Scientist: An exposed phenylalanine sits on a strand of this Flavobacteriaceae N-acetyltransferase, and an antibody Fv is modelled against it.

The target sequence is: MSLEIKKNDFLRQFETKIEDCLIKLEYSEQAKNIFLTRFEIHKSLPAEKYQDLFIKLVLDQLAEEEHKVVPTCPKVAAFFKKHRAEYKHLLPAGITL

The starting Fv is: VH: QVQLVESGGGVVKPGGSLRVSCVVSGFTVGKYFMHWVRQAPGKGLEWVSSIIGETDITNYAESVKGRFTISRDNAKNSLYLQMNSLRAEDTAVYYCARRLDPRNPLFDLAPWGQGTLVTVSS VL: QAVVTQPPSVSGAPGQRVIISCTGSGSNNFSGNYVHWYQQLPGTAPKLLIYGNNKRPSGVPDRFSGSKSGTSASLAITGLQAEDEADYYCQSLLGAAQLVFGGGTKLTVL

Structure prediction before any mutation:
């Protein structure tokens, strides 16, 4: 299961399109810390199919780039709580969920 | 008309506990990063704790970690700081503060409340 | 532990320009992070004066300006006025969500 994730630095968002329907996750960057702030998925797309997959692929990319991640978006925070063992290492030291 | 009003300060003995509160109006407490900052009499500002966004992500200064707990109650539009195992060096005015922009985590603080005094004295 | 250093005091005459410096130790505190400035008048809560290195909130006069270069940040006050006599704090982010304040600078208007 894979989507092509594009990092749009001008709009400060991770994005993909599925049949011209947008999925995006807005970010803010300060040093090596990435704040994942707002998730949006086009209402024509089934969120239960694409939401967790998209978040997973973004987090995996950020992990490869040695970023720390602060999930201020509720949907991303929920993903971290559900997959804690796998993604806890992305949280900066001292951050508690 | 955004307001933050702290309360619950007072005199407490070393080793005691106290909870300070911050009631907010003009915004929803759960939508903003919220912070506690303290100032000992005649001294500078010291960050104490933050609660971040809608996710209940928290962080603490090393000097208070394990003793203080930040929390919020969205129904009462209130922020709390539970302070346990209090020490003389915890004596300070405690301010609550909000970050300026809820979507951009610059950690700039505006506005601030007026503060509530906590005195830890034998 | 990261240290943010300010001179303990500065002074100037009315109408003059003063600069308050803010220096981070550990080099990385300021290179990827923003610096903010607060004014604290006697007996009052701090007030945000400059944010994001150089931006002014609504209601702050343009005689207050901020800048940042490397590990150093500056607050400049031009056209100094008696009511500018206050304590000034810089503040930055340490790590992901730890806030750090400078020790504060007392400005005296002569």
């Amino acid at each position: 299961m894979s989507l092509e994730i594009k990092k749009n630095d001008f709009l400060r968002q991770f994005e993909t399109k599925i049949e011209d329907c947008l999925i995006k996750l807005e970010y803010s960057e300060q040093a090596k810390n990435i704040f994942l702030t707002r998730f949006e998925i086009h209402k024509s797309l089934p969120a239960e199919k694409y939401q967790d997959l998209f978040i997973k692929l973004v987090l995996d990319q950020l992990a490869e780039e040695e970023h720390k991640v602060v999930p201020t978006c509720p949907k991303v925070a929920a993903f971290f709580k559900k997959h804690r063992a796998e993604y806890k290492h992305l949280l900066p030291a001292g951050i508690t969920l | 008309q955004v307001q933050l009003v702290e309360s619950g300060g007072g005199v407490v003995k070393p080793g005691g506990s106290l909870r300070v509160s911050c009631v907010v109006s003009g915004f929803t407490v759960g939508k903003y990063f919220m912070h506690w900052v303290r100032q000992a009499p005649g001294k500078g500002l010291e960050w104490v704790s933050s609660i971040i966004g809608e996710t209940d992500i928290t962080n603490y200064a090393e000097s208070v970690k394990g003793r203080f707990t930040i929390s919020r109650d969205n129904a009462k539009n209130s922020l709390y700081l539970q302070m346990n195992s209090l020490r003389a060096e915890d004596t300070a005015v405690y301010y609550c503060a909000r970050r300026l922009d809820p979507r951009n985590p610059l950690f700039d603080l505006a506005p601030w409340g007026q503060g509530t005094l906590v005195t830890v004295s034998s | 532990q990261a240290v943010v250093t300010q001179p303990p005091s500065v002074s100037g005459a009315p109408g003059q320009r003063v600069i308050i410096s803010c220096t981070g130790s550990g080099s990385n505190n300021f290179s990827g992070n923003y610096v903010h400035w607060y004014q604290q008048l006697p007996g009052t809560a701090p007030k945000l004066l400059i944010y994001g290195n150089n931006k002014r909130p609504s209601g702050v006069p343009d005689r207050f300006s901020g800048s940042k270069s490397g590990t150093s940040a500056s607050l400049a006050i031009t056209g100094l006025q008696a009511e500018d006599e206050a304590d000034y704090y810089c503040q930055s982010l340490l790590g992901a969500a730890q806030l750090v304040f400078g020790g504060g600078t007392k400005l005296t208007v002569l």

How should I read the mutants?

Colleague: Every structure and outcome here is a computer prediction rather than a measurement. Numbering runs sequentially along each chain. Antibody residues carry VH or VL, and the rest belong to the target. Each mutant is built on, and compared with, the current lead.

Scientist: Take VL G95D+A97V, in CDR-L3.

Colleague: Predicted binding is stronger, so this becomes the current lead. VL Ala97 only grazes Ile95, whereas valine packs against both Ile95 and Phe35. VL Asp95 loses the glycine's backbone hydrogen bond to Asn33. Better hydrophobic filling is the likely benefit, though the substitutions come together.

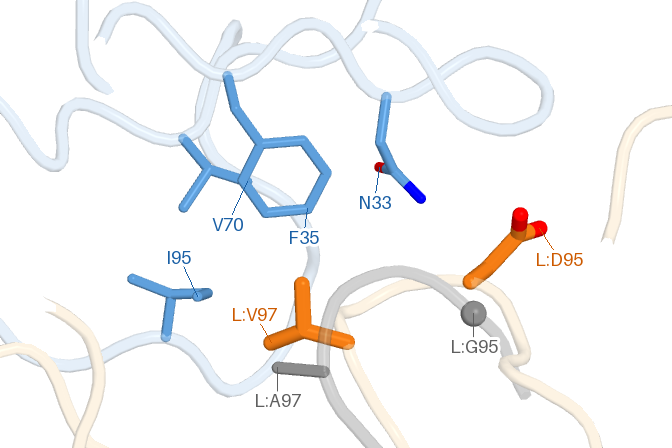
VL G95D+A97V near Asn33, Phe35 and Ile95, with old side chains gray, new ones orange and target residues blue. Only one of the repeated predictions is pictured each time, with dashes for its possible hydrogen bonds; a bond that most other predictions lack is treated as absent in the text.

Scientist: What about VH F107G with VL S31R?

Colleague: A large predicted loss, with no reliable binding arrangement. Glycine removes the CDR-H3 ring that rests on Phe35, while arginine adds bulk and charge beside Ala31. Either could be responsible.

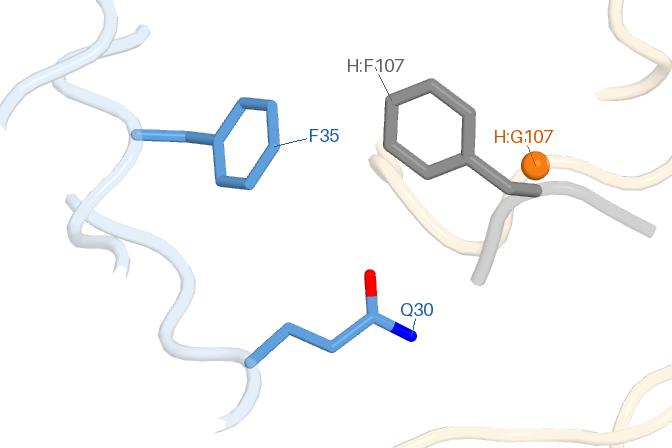
VH F107G near Gln30 and Phe35.

Scientist: And VL L93F+A96S?

Colleague: The calculation disfavors it and cannot place the antibody confidently. In the current lead, VL Leu93 lies against Gln30 and VL Ala96 against Pro92. A rigid ring may fit poorly where leucine sits, but serine's part is unknown.

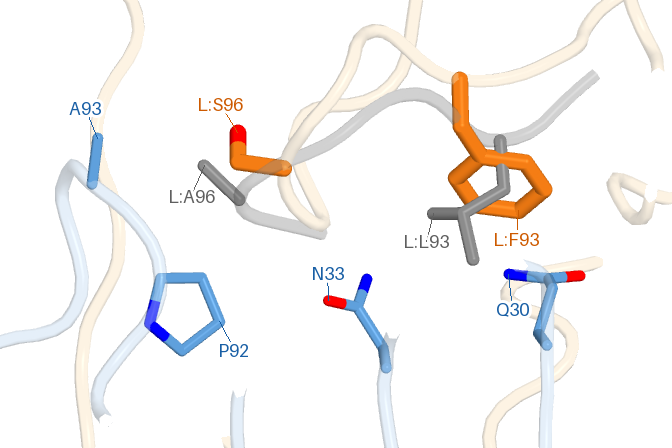
VL L93F+A96S near Gln30 and Pro92.

Scientist: How does VL N33S+A96N fare?

Colleague: It is predicted to improve binding, and both substitutions are kept. VL Ser33 just brushes Gln30 and Ala31, as before, and VL Asn96 sits more loosely on Pro92 than alanine does. The gain may be indirect: neighboring VL Asp95 now packs against Lys32, forms a salt bridge with it, and makes a backbone hydrogen bond to Asn33.

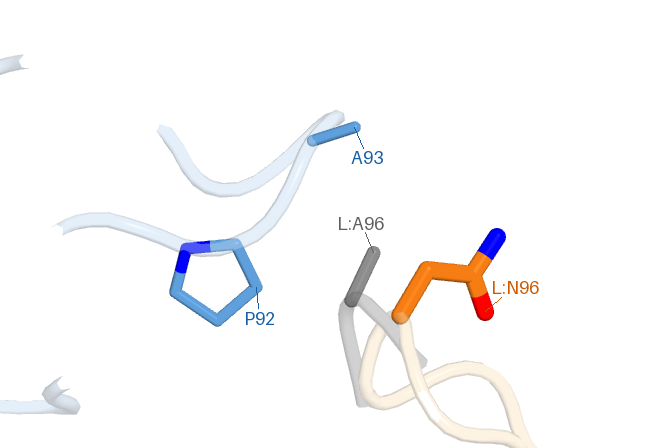
VL A96N beside Pro92 and Ala93.

Scientist: Try VH I52L+T58I with VL S31T.

Colleague: Predicted binding is about the same, so the current lead stays. VH Leu52 eases off Thr72 while VH Ile57 picks it up, and VH Ile58 preserves the backbone hydrogen bond with Thr96. VL Thr31 has no lasting contact. The Lys32 salt bridge disappears, suggesting it is dispensable.

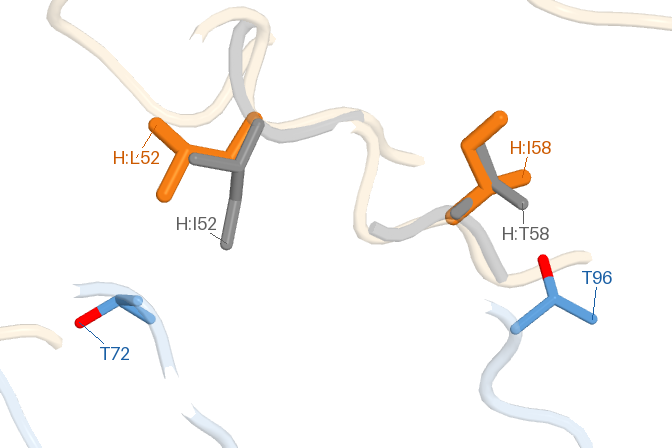
VH I52L+T58I near Thr72 and Thr96.

Scientist: What does VH I57R+T58Y do, in CDR-H2?

Colleague: By the model it is far less likely to bind, and no dependable complex emerges. VH Ile57 normally nestles among Pro71, Ile95 and Leu97. Putting arginine's charge into that nonpolar patch is probably costly, although tyrosine might also disturb the backbone pairing with Thr96.

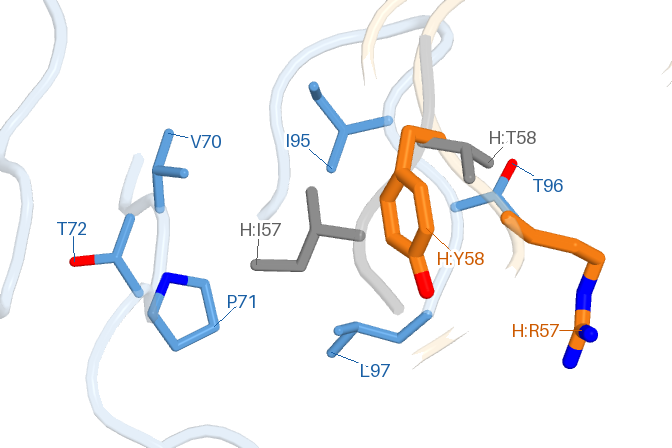
VH I57R+T58Y laid onto the earlier design's pose, near Pro71, Ile95, Thr96 and Leu97.

Scientist: And VL G32W+V97E?

Colleague: Predicted binding is much weaker, with the antibody's placement uncertain. VL Gly32 pairs backbone to backbone with Ala31, and VL Val97 sits against Phe35, Pro92 and Ile95. Glutamate would bury a charge among those hydrophobic residues, a plausible cause, but tryptophan's bulk is also a suspect.

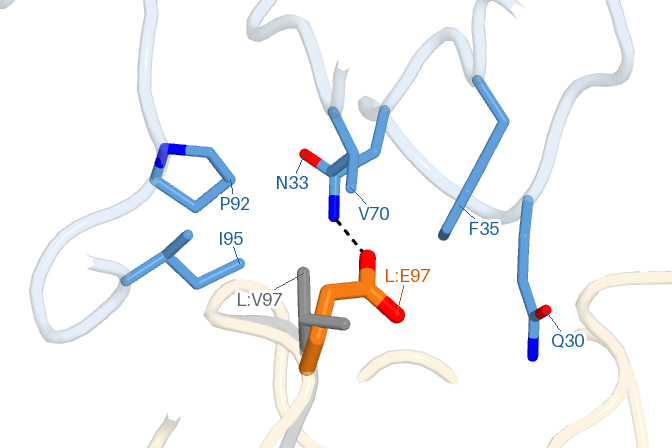
VL V97E near Phe35, Pro92 and Ile95.

Scientist: What about VH I57T with VL V97M?

Colleague: That is a predicted loss. VH Thr57 retains Leu97 but lets go of Pro71 and Ile95. VL Met97 keeps valine's partners and also reaches Asn33 and Val70. The smaller, more polar threonine may underfill its patch, or methionine may crowd its own.

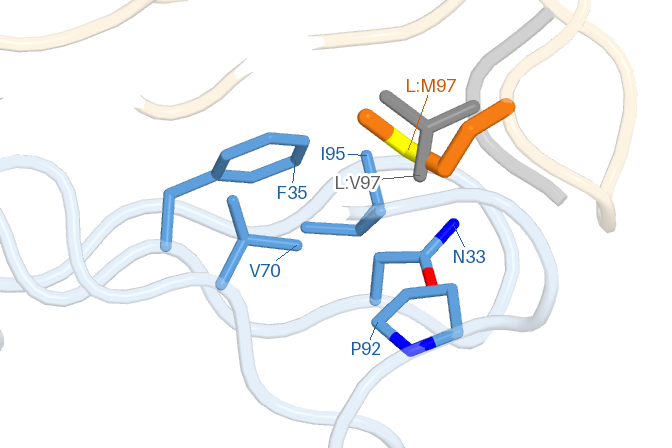
VL V97M among Asn33, Phe35, Val70, Pro92 and Ile95.

Scientist: How about VH T55F+N59F?

Colleague: The pair is predicted to impair binding. VH Phe55 stays on the helix at Ala77 but trades Pro74 for Ala78, and VH Phe59 contacts Ile95 as asparagine does. Meanwhile VL Val97 loses Phe35 and Ile95, so the rings seem to disturb packing across the interface.

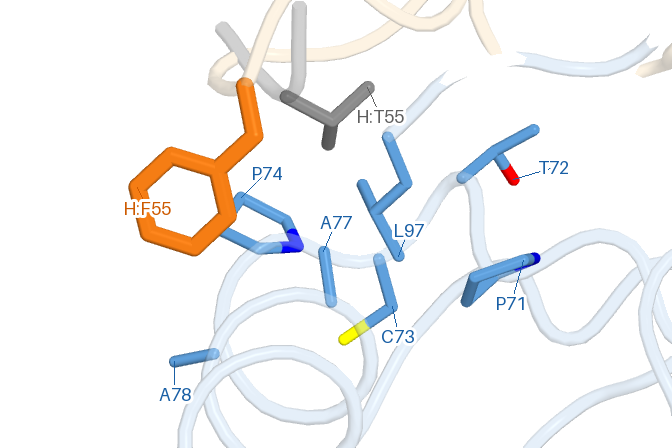
VH T55F near Pro74, Ala77 and Ala78.

Scientist: Take VH T58A with VL G32W.

Colleague: The calculation sees little difference, and neither is kept. VL Trp32 preserves the backbone bond with Ala31 and adds packing on Ala31 and Lys32. However, VH Ala58 loses its bond with Thr96, and VL Asp95 its salt bridge, so effects may cancel. With tryptophan tolerated here, glutamate looks the likelier problem in VL G32W+V97E.

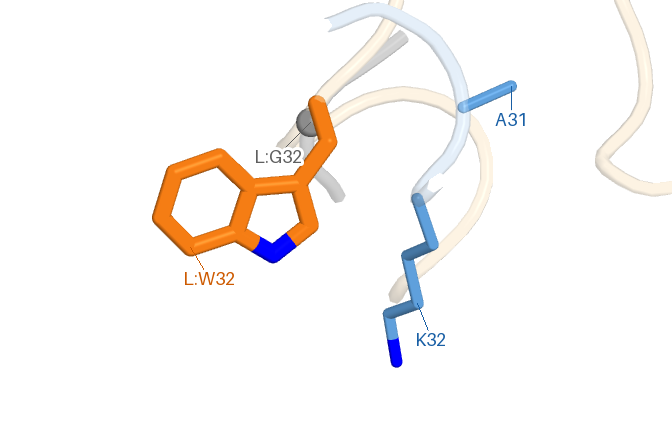
VL G32W beside Ala31 and Lys32.

Scientist: And VH I57Y+F107Y?

Colleague: Predicted binding is weaker. VH Tyr57 keeps isoleucine's partners, adds Ala77 and Leu91, and hydrogen-bonds to the Ala77 backbone. VH Tyr107 still rests on Phe35, while the Lys32 salt bridge goes. These contacts don't readily explain the drop, though hydroxyl groups can be costly to bury.

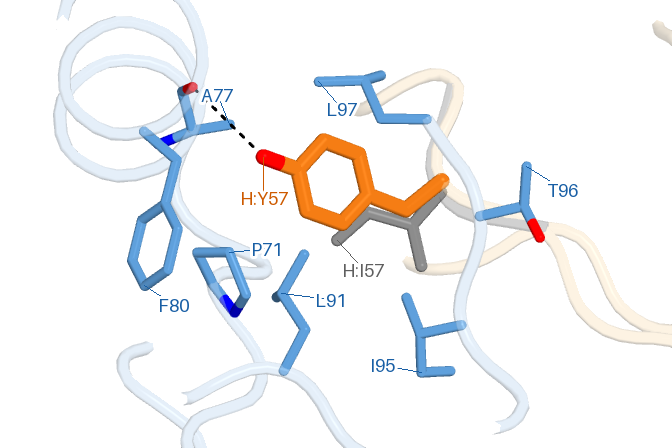
VH I57Y near Pro71, Ala77, Leu91, Ile95 and Leu97.

Scientist: What happens with VH L106H and VL S31V+N96Y?

Colleague: The calculation strongly disfavors them. VH His106 skims Gln30 as leucine does, VL Val31 loses a faint contact with Ala31, and VL Tyr96 packs on Ala93. Such modest contact changes leave so large a loss unexplained.

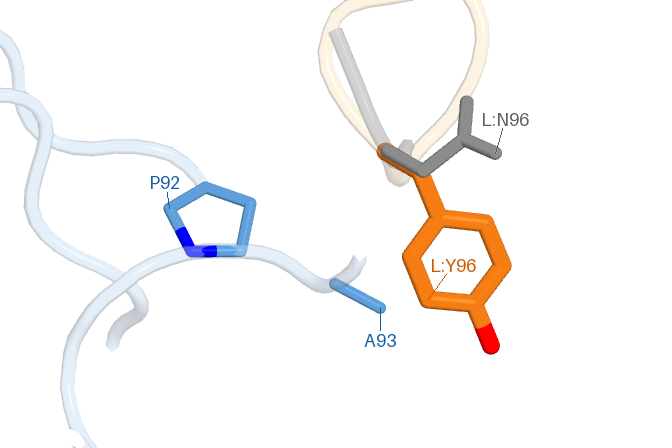
VL N96Y beside Pro92 and Ala93.

Scientist: Suppose we revert with VL D95G+V97A?

Colleague: The model rates that less likely to bind. VL Gly95 keeps the bond to Asn33 but loses Lys32, and VL Ala97 holds only Pro92, giving up Phe35 and Ile95. Since other mutants shed the salt bridge without a net loss, valine's packing probably matters more.

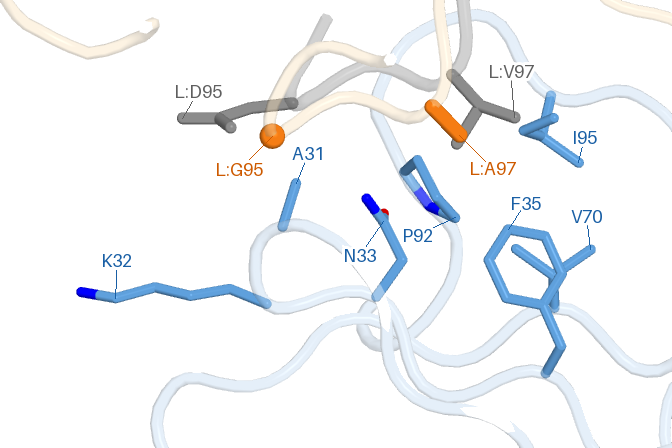
VL D95G+V97A near Lys32, Asn33, Phe35, Pro92 and Ile95.

Scientist: How does VH I57L+T58I do?

Colleague: It is a predicted gain and becomes the current lead. The partners are unchanged: VH Leu57 sits on Pro71, Ile95 and Leu97, and VH Ile58 pairs with the Thr96 backbone. Leucine's different branching may fit better. VH T58I also appears in an earlier neutral mutant, but neither substitution is tested alone.

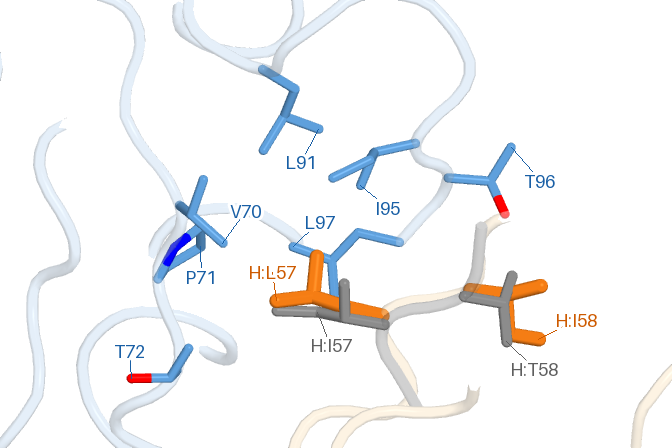
VH I57L+T58I near Pro71, Ile95, Thr96 and Leu97.

Scientist: And VH I52D with VL G32S+L94S?

Colleague: The calculation favors it, and all three carry forward. VH Asp52 has only a light touch on Thr72, where isoleucine packs. VL Ser32 keeps the backbone bond with Ala31, VL Ser94 remains marginal to Ala31 and Asn33, and VL Asp95 stops packing on Lys32. Nothing in those contacts accounts for the gain.

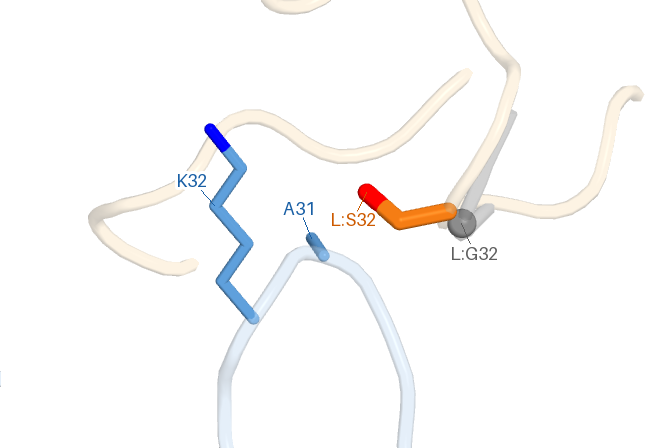
VL G32S beside Ala31 and Lys32.

Scientist: What about VH D101G+N104D, in CDR-H3?

Colleague: Predicted binding hardly moves, so the current lead stands. Neither position holds onto the target, before or after. Nearby VH Pro105 loses its packing on Thr37 at no evident cost.

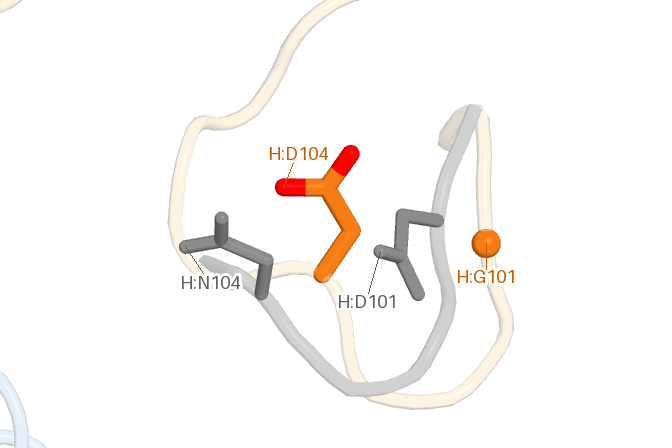
VH D101G+N104D, with no target residue close enough to draw.

Scientist: And VH G30N+N104D?

Colleague: It is neutral by the model and is not kept. VH position 30, in CDR-H1, also lacks a stable target contact with either residue, which probably explains the indifference.

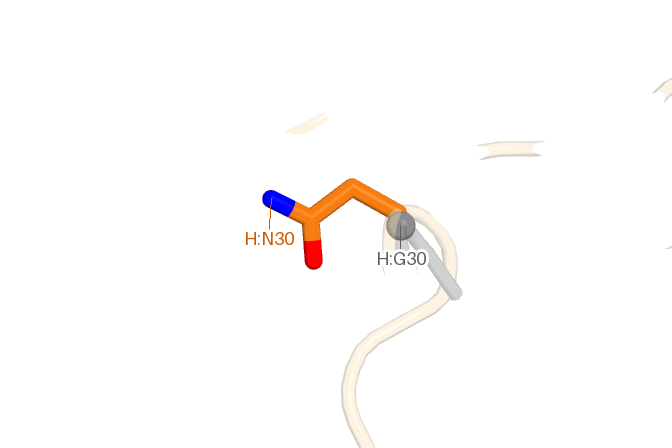
VH G30N, with no target residue within drawing range.

Scientist: Which design comes out best overall?

Colleague: The one carrying VH I52D+I57L+T58I and VL G32S+N33S+L94S+G95D+A96N+A97V. Its predicted binding is far stronger than the starting Fv's, and its interface is modelled confidently.

Its sequence is: VH: QVQLVESGGGVVKPGGSLRVSCVVSGFTVGKYFMHWVRQAPGKGLEWVSSIDGETDLINYAESVKGRFTISRDNAKNSLYLQMNSLRAEDTAVYYCARRLDPRNPLFDLAPWGQGTLVTVSS VL: QAVVTQPPSVSGAPGQRVIISCTGSGSNNFSSSYVHWYQQLPGTAPKLLIYGNNKRPSGVPDRFSGSKSGTSASLAITGLQAEDEADYYCQSLSDNVQLVFGGGTKLTVL

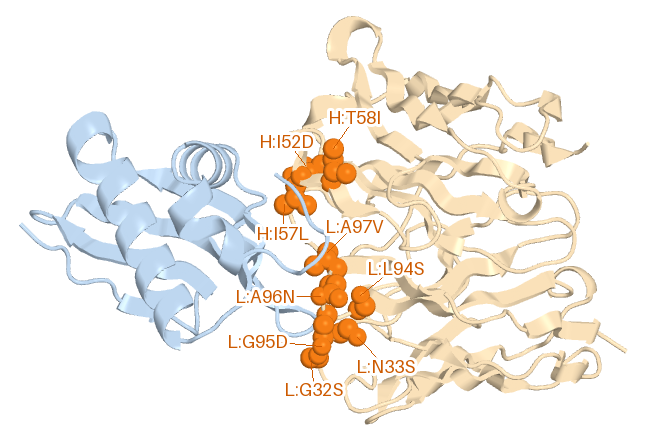
The whole final complex, target pale blue and binder pale orange, with side chains that differ from the start as orange spheres.

Scientist: So what does this target want from a binder?

Colleague: The predictions favor medium-sized aliphatic side chains on two adjoining hydrophobic patches: leucine at VH 57 against Pro71, Ile95 and Leu97, and valine at VL 97 against Phe35, Pro92 and Ile95. VH Phe107 and VH Pro105 also cover Phe35. VL Leu93 and VL Tyr34 rest on Gln30, and compact VH Thr55 meets Thr72 and Ala77.

Backbone hydrogen bonds surround that packing, linking VH Ile58 to Thr96, VL Ser32 to Ala31, VL Asp95 to Asn33 and VH Pro105 to Gln30. The Lys32 salt bridge appears optional.

The predictions disfavor mutants that put charge into either patch, shrink or enlarge the side chains at VH 57 or VL 97, remove the ring at VH 107, or add rings at VH 55 and 59. These lessons are inferred from combined substitutions, but they suggest choosing a close fit over extra contacts.